User: The target is a DUF2187 domain-containing protein from Bacilli, and the site is a helical stretch with neighbouring strands. The binder is an antibody Fv, numbered sequentially along each chain.

Target: MSTYQEFMDEKLKIDAFINDGYTIHLIKGTLEGDIVEFTKTDDIADKQSILLKDANSRKYVTTILIKKQLQKN

Starting design: VH: QVQLVQSGAEVKKPGSSVKVSCKASGGSFSPYGEHWVRQAPGQGLEWMGIIFPEIDLIYYNQRFKGRVTITADESTSTAYMELSSLRSEDTAVYYCARSPIRYFGGYYQIVWGQGTLVTVSS VL: DIVMTQTPLSLSVTPGQPASISCRSSQSLLQNNGKYDLHWYLQKPGQSPQLLIYEASNRASGVPDRFSGSGSGTDFTLKISRVEAEDVGVYYCMQSLQVPYTFGQGTKLEIK

This is the structural model for those sequences.
């Protein structure tokens, strides 16, 4: 699988969580990649995690997080 | 601990540009955000913008509308702020400052550079 | 833009006496996690600003216990229980709720 295809697959997973009302709760780096924990906005017990292996996926999820923090809305 | 060391003082003519550098050493806030803040003589602090170099995300204070450009070179651990079309009221000390990435809340400066005096005079 | 208003703009204090500085924002600084994006800085003469208090009430590393912050919503206070000579300088509040980040005008503290 090409590096581009790995990013696109991971981006689709991230987008699916965002579209289903999840927010990014935590990003944790590991030797295997980055663990991203999502929490559903209206159900804090609903937590989902994915492992991101592509560097562009880390940039993508980090960008979502920072944009939200810089803008109140 | 991270230390921020800025380039030296500059004297500029109106209408020219200035580019101030800010080099980090001695530790890391990786990933991080880097602010630029200025202070005119005898005046308060004015936030100019922030860059998150790892993700190439930049926000500017619109007060400077197109006159300020913030960049970073991760290979040299150096950030830059360029201010163009200089006026006498741009005479100020320019500071760089850093915030670590956070999961909650906004970015407040926890380490500051020593400041760079830019004097704009004819 | 969020406007930050400090009072007083100048304060002259006898050593050992308390000091109090007010900061008011044009809108609530409460963020989603229940904390306030309001911070206090001290700029000593000839120096860069330094962080004193973050998120309204937390002392930064190395800041003496005589400094405390409080407040909520739009009204915040920095208190110094016993002013010392090393406390002279200009105090600024700053909001980080939304860009552009903004500072108060500053409060100059002098020793009488």

How do they meet?

Expert: Heavy-chain F52, I55, L57 and Y59 cover the target's helix around I66 and L70. Heavy-chain Y103 reaches target I27, heavy-chain Y107 hydrogen-bonds to target Q69, and light-chain V99 meets target L70. Every structure and effect here comes from computational prediction, with nothing measured. Each mutant is compared with the template, the best design so far.

User: Would heavy-chain F to D at position 104 help or hurt?

Expert: Neither, by prediction. The phenylalanine only grazes target H25 and Q69, and aspartate grazes Q69, so there seems to be little packing to lose. The template stays.

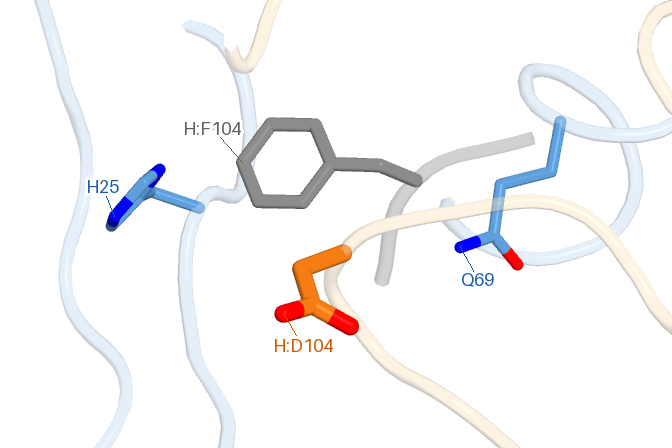
Heavy-chain F to D at position 104, with the old side chain gray, the new one orange, and target H25 and Q69 blue. These views use one predicted model apiece and draw its polar contacts as dashes; the text goes by what most predictions agree on, which may be fewer bonds.

User: Would I get a better binder with heavy-chain S to E at position 30 and P to I at position 31, plus light-chain Q to Y at position 31?

Expert: Yes, a better predicted binder. The old residues make little contact. Now heavy-chain E30 forms a salt bridge with target R58, heavy-chain I31 rests against target T62, and light-chain Y31 brushes target Q69. Charge pairing and new packing may outweigh contacts lost at target I66 and L70, though no edit is isolated. All three enter the template.

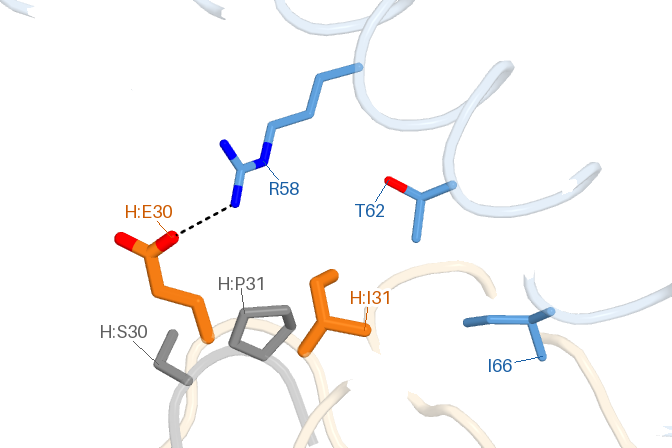
Heavy-chain S to E at position 30 and P to I at position 31, with target R58, T62 and I66.

User: Classify heavy-chain F to L at position 52 and F to V at position 104, with light-chain N to V at position 32: enhancing, neutral or detrimental?

Expert: Strongly detrimental in the prediction, with no reliable pose. Heavy-chain F52 spans target I66 and L70 in the template, and the smaller leucine may cover that hydrophobic patch poorly. The other edits could contribute.

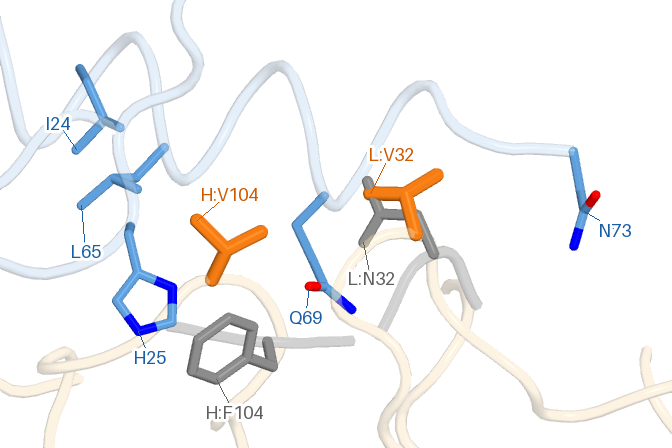
Heavy-chain F to V at position 104 and light-chain N to V at position 32, with target H25, Q69 and N73.

User: Is it favourable to combine heavy-chain I to Y at position 101, heavy-chain G to Y at position 106 and light-chain Q to W at position 27?

Expert: No, it is predicted to be very unfavourable. The original heavy-chain residues skim target T62 and Q69, while light-chain Q27 hydrogen-bonds to target K72. Three bulky aromatics might crowd the loops, but no dependable pose shows this.

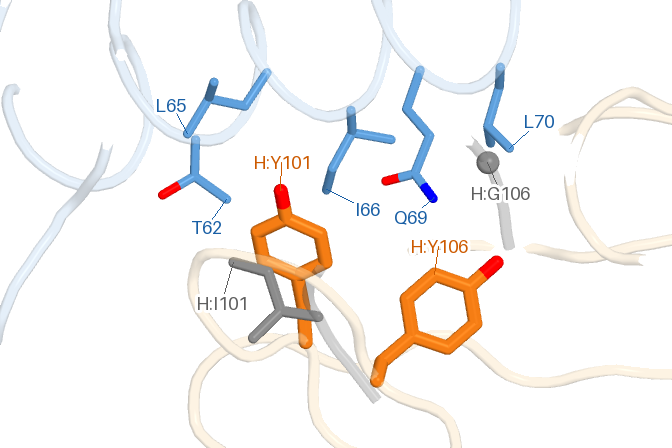
Heavy-chain I to Y at position 101 and G to Y at position 106, with target T62 and Q69.

User: What do you anticipate from heavy-chain Y to I at position 103 and F to E at position 104, with light-chain N to G at position 32?

Expert: Essentially no predicted change, so the template stays. Heavy-chain I103 loses the tyrosine's hydrogen bond to target I27 but lies against target H25 and L26, which may compensate. Heavy-chain E104 makes only glancing contact, and light-chain position 32 stays unengaged.

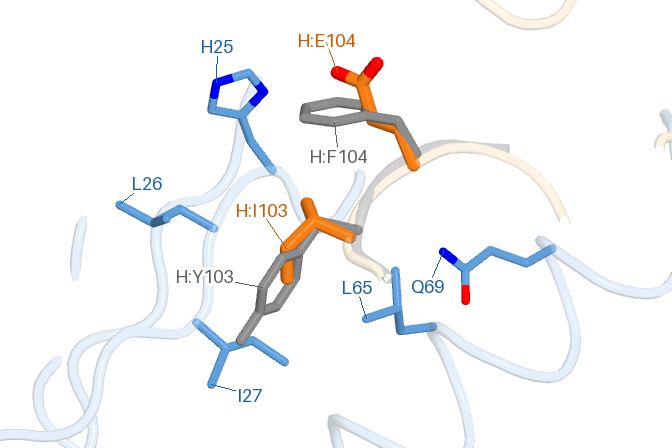
Heavy-chain Y to I at position 103 and F to E at position 104, with target H25, L26 and I27.

User: Would heavy-chain Y to I at position 107 be better or worse?

Expert: Worse, as modelled. The tyrosine contacts target I66 and hydrogen-bonds to Q69, whereas isoleucine, lacking a hydroxyl, settles against target L70. Contacts also shift elsewhere, so the missing bond may be only part of the cost.

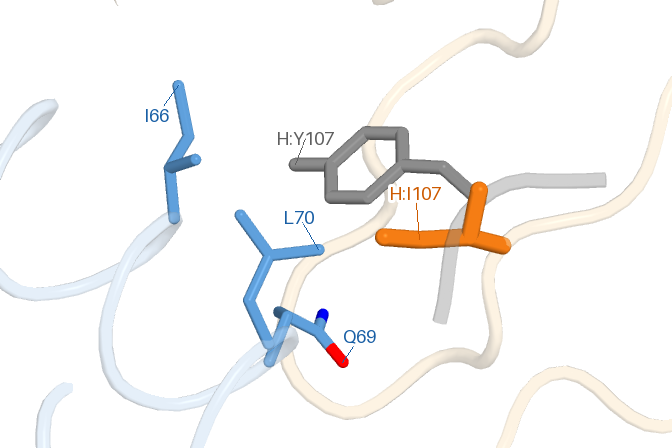
Heavy-chain Y to I at position 107, with target I66, Q69 and L70.

User: Would heavy-chain Y to M at position 59, with light-chain Q to L at position 27 and Y to R at position 101, give a better binder?

Expert: No, a much worse one is predicted, and its placement is uncertain. Both tyrosines border target L70, where a charged arginine may be unwelcome. Leucine also cannot supply the glutamine side chain's hydrogen bonding near target K72.

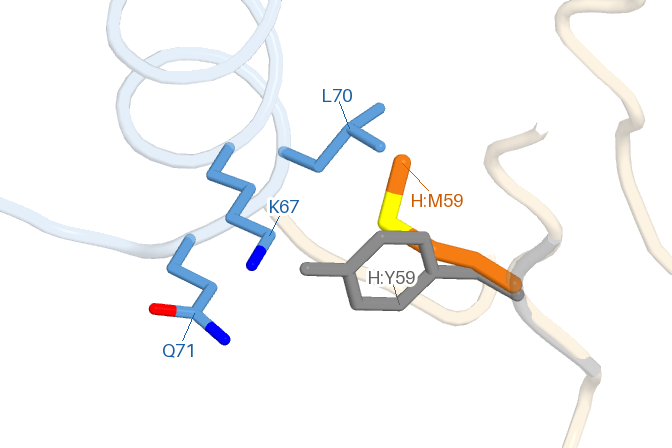
Heavy-chain Y to M at position 59, overlaid on the template's pose, with target K67, L70 and Q71.

User: How would you classify heavy-chain R to Q at position 102 and Y to S at position 107, with light-chain L to R at position 97?

Expert: Highly detrimental to predicted affinity. All three original residues meet target Q69, the heavy-chain pair through hydrogen bonds. Serine may leave a gap there, but without a trustworthy pose the cause stays open.

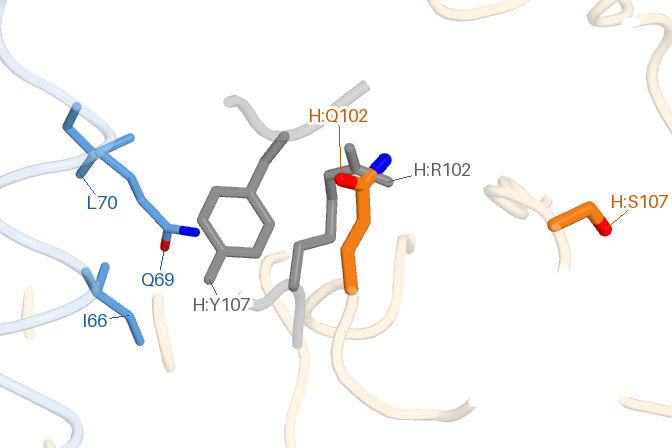
Heavy-chain R to Q at position 102 and Y to S at position 107, overlaid on the template's pose, with target I66, Q69 and L70.

User: Are heavy-chain L to I at position 57 and Y to F at position 107, plus light-chain Q to S at position 27, favourable?

Expert: No, they are computed to be unfavourable, with an unresolved pose. The originals contact target K67, Q69 and K72 respectively. Even these modest changes in branching, polarity and length could disturb packing and hydrogen bonds.

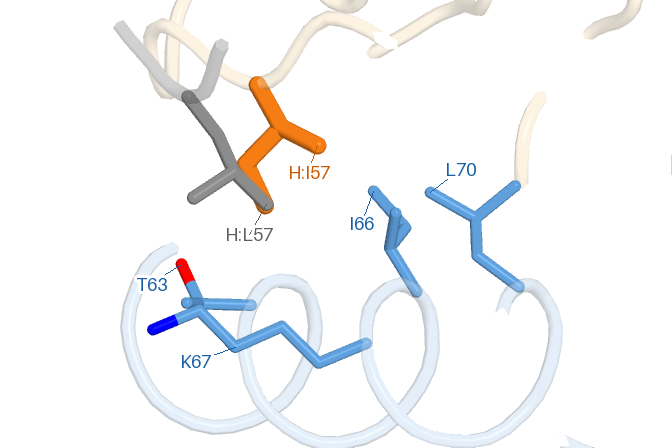
Heavy-chain L to I at position 57, with target I66 and K67.

User: What would you expect from light-chain A to F at position 60?

Expert: About the same predicted binding, so the template stays. Neither residue engages the target. The salt bridge from heavy-chain E30 to target R58 disappears, for no evident reason and at no apparent cost.

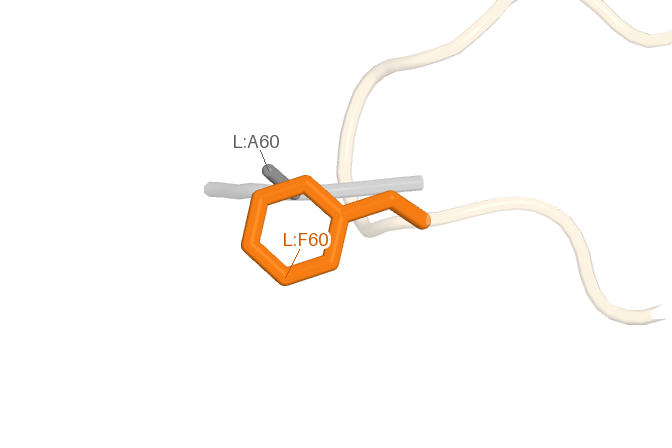
Light-chain A to F at position 60, with no target residue close enough to draw.

User: On the current template, is heavy-chain F to D at position 104 better or worse?

Expert: Better, the prediction says. The ring's packing against target H25 gives way to a light touch on Q69, while heavy-chain I31 and I55 gain contact with target R58 and I66 respectively. The benefit may be indirect and, given the earlier neutral result, seems to depend on the surrounding sequence. Heavy-chain D104 joins the template.

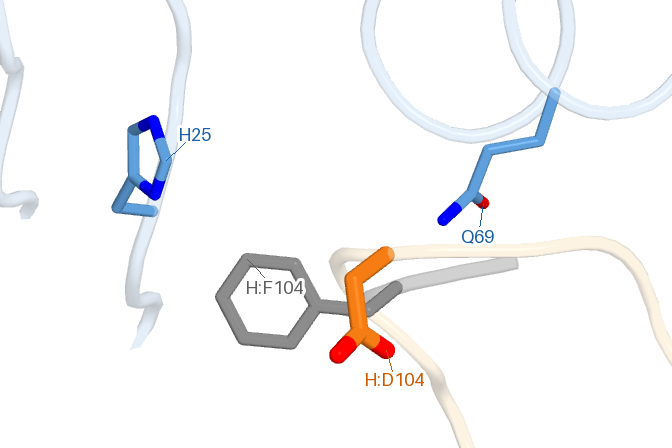
Heavy-chain F to D at position 104, with target H25 and Q69.

User: Would ordering heavy-chain Y to G at position 103, with light-chain D to E at position 37 and V to P at position 99, get me a better binder?

Expert: No, a far worse one by prediction. Glycine gives up the tyrosine's packing across target H25 to I27 and L65, and its bond to I27. Proline, lacking an amide hydrogen, loses the backbone bond to target L70, and glutamate loses a faint contact with target K72. Any of these could matter.

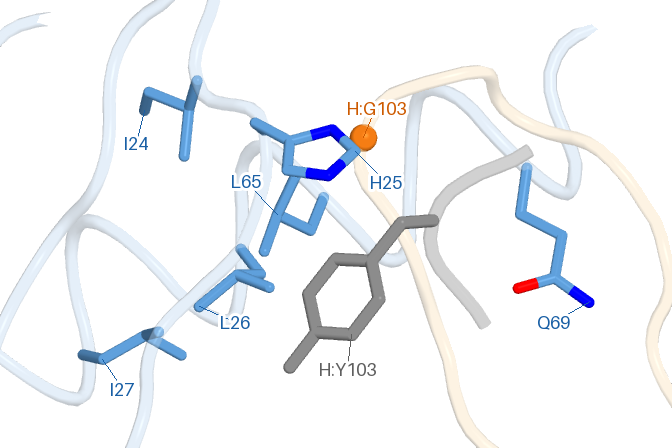
Heavy-chain Y to G at position 103, with target H25, L26, I27 and L65.

User: Is heavy-chain Q to P at position 109 enhancing, neutral or detrimental?

Expert: Severely detrimental, as computed. Neither residue holds the target, yet heavy-chain Y103 loses its bond to target I27, and heavy-chain I55 leaves target I66. Proline's restricted backbone may distort the binding loop.

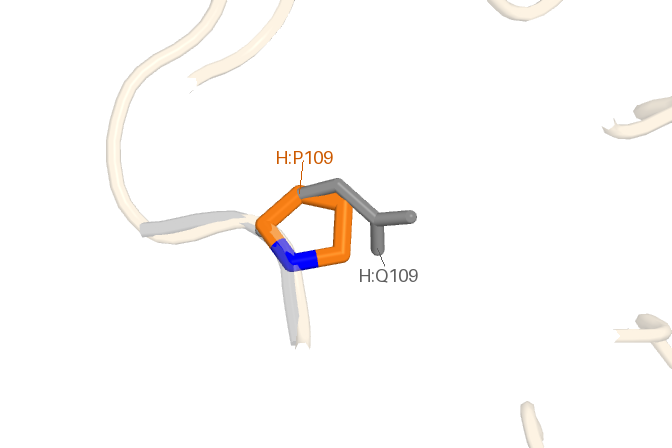
Heavy-chain Q to P at position 109, with the template overlaid on the mutant's pose and no target residue nearby.

User: Is heavy-chain E to R at position 30 with light-chain V to Q at position 99 favourable?

Expert: No, the prediction is very unfavourable and offers no settled pose. Arginine would put a positive charge beside target R58 in place of a salt bridge, and glutamine would bring a polar group to target L70. Either could be responsible.

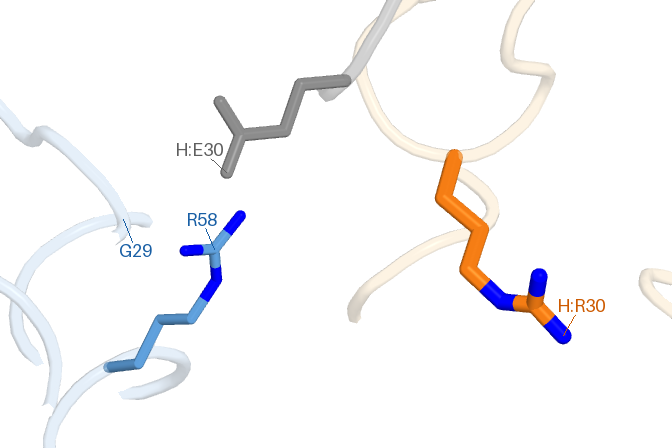
Heavy-chain E to R at position 30, overlaid on the template's pose, with target G29 and R58.

User: What do you anticipate from heavy-chain L to R at position 57, with light-chain D to K at position 37 and Y to P at position 101?

Expert: A steep predicted decline, with no clear binding geometry. Heavy-chain L57 lies against target I66 and K67, and light-chain D37 is near target K72, so the new positive charges may be repelled. Proline might also bend the loop beside target L70.

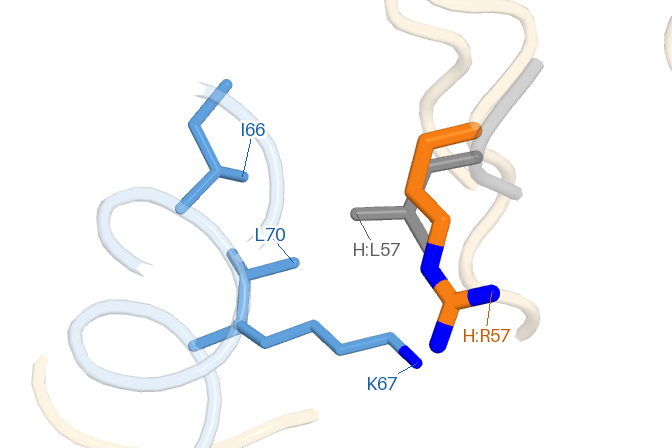
Heavy-chain L to R at position 57, overlaid on the template's pose, with target I66, K67 and L70.

User: Would heavy-chain Y to I at position 107 with light-chain V to L at position 99 be better or worse?

Expert: Better, as modelled. Isoleucine again trades target I66 and Q69 for L70, while leucine loses the valine's backbone bond and only skims L70. Heavy-chain E54 gains a hydrogen bond to target T62 and heavy-chain I31 reaches target I66, although heavy-chain Y103 loses its bond to target I27.

The binder may sit better along the helix. Since the isoleucine alone is a predicted loss on the earlier template, it may need light-chain L99, heavy-chain D104 or both. Heavy-chain I107 and light-chain L99 enter the template.

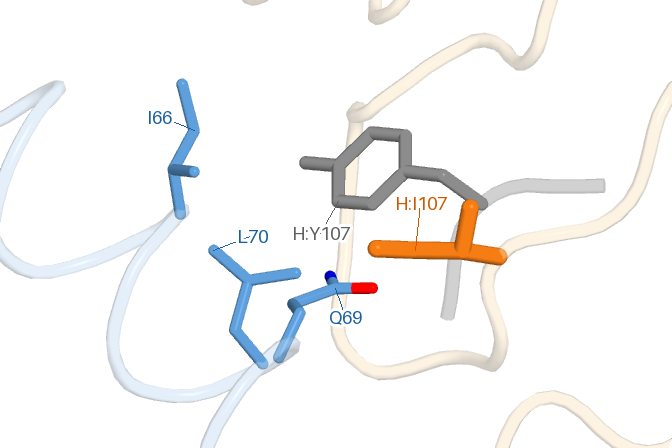
Heavy-chain Y to I at position 107, with target I66, Q69 and L70.

User: Would heavy-chain E to Y at position 54 give a better binder?

Expert: No, a much worse predicted binder. Glutamate makes a salt bridge with target R58 and a hydrogen bond to T62. Tyrosine leans on target K59 and T62 but makes neither bond, suggesting that packing cannot replace this polar pairing.

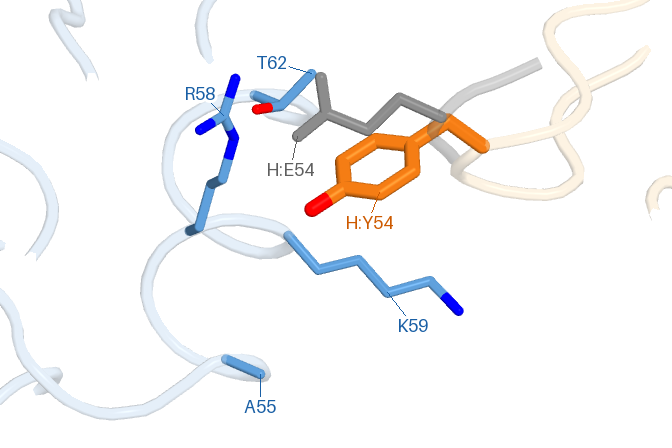
Heavy-chain E to Y at position 54, with target R58, K59 and T62.

User: Which design is best overall, and what does this target want?

Expert: The best carries heavy-chain E30, I31, D104 and I107 with light-chain Y31 and L99. It is predicted to bind far better than the start, with moderate confidence in the interface.

Final design: VH: QVQLVQSGAEVKKPGSSVKVSCKASGGSFEIYGEHWVRQAPGQGLEWMGIIFPEIDLIYYNQRFKGRVTITADESTSTAYMELSSLRSEDTAVYYCARSPIRYDGGIYQIVWGQGTLVTVSS VL: DIVMTQTPLSLSVTPGQPASISCRSSQSLLYNNGKYDLHWYLQKPGQSPQLLIYEASNRASGVPDRFSGSGSGTDFTLKISRVEAEDVGVYYCMQSLQLPYTFGQGTKLEIK

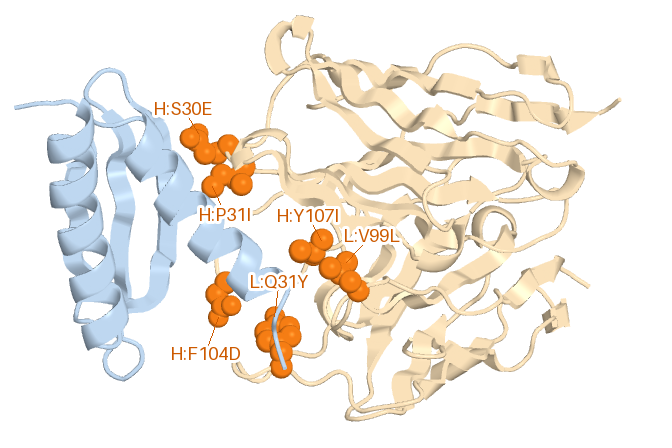
The final complex, with the target pale blue, the binder pale orange, and side chains that differ from the start as orange spheres.

The predictions favour hydrophobic cover along the target's helix: heavy-chain I31 and I55 around T62 and I66, heavy-chain I101 and L57 at L65 and K67, and heavy-chain F52, Y59 and I107 around L70. That isoleucine at 107 is favoured only alongside the other retained edits.

They also favour acids facing the target's basic residues, with heavy-chain E54 and E30 at R58 and light-chain D37 at K72, where light-chain Y31 and L97 add packing. Only heavy-chain E54 among these acids has a single edit supporting it. Heavy-chain position 103 appears to suit a sizeable side chain, and 104 an aspartate in this setting.

The predictions argue against proline at heavy-chain position 109 and, less certainly because the edits come in groups, against shrinking the aromatics at heavy-chain positions 52 and 59 or placing positive charges near target R58, K67 and K72.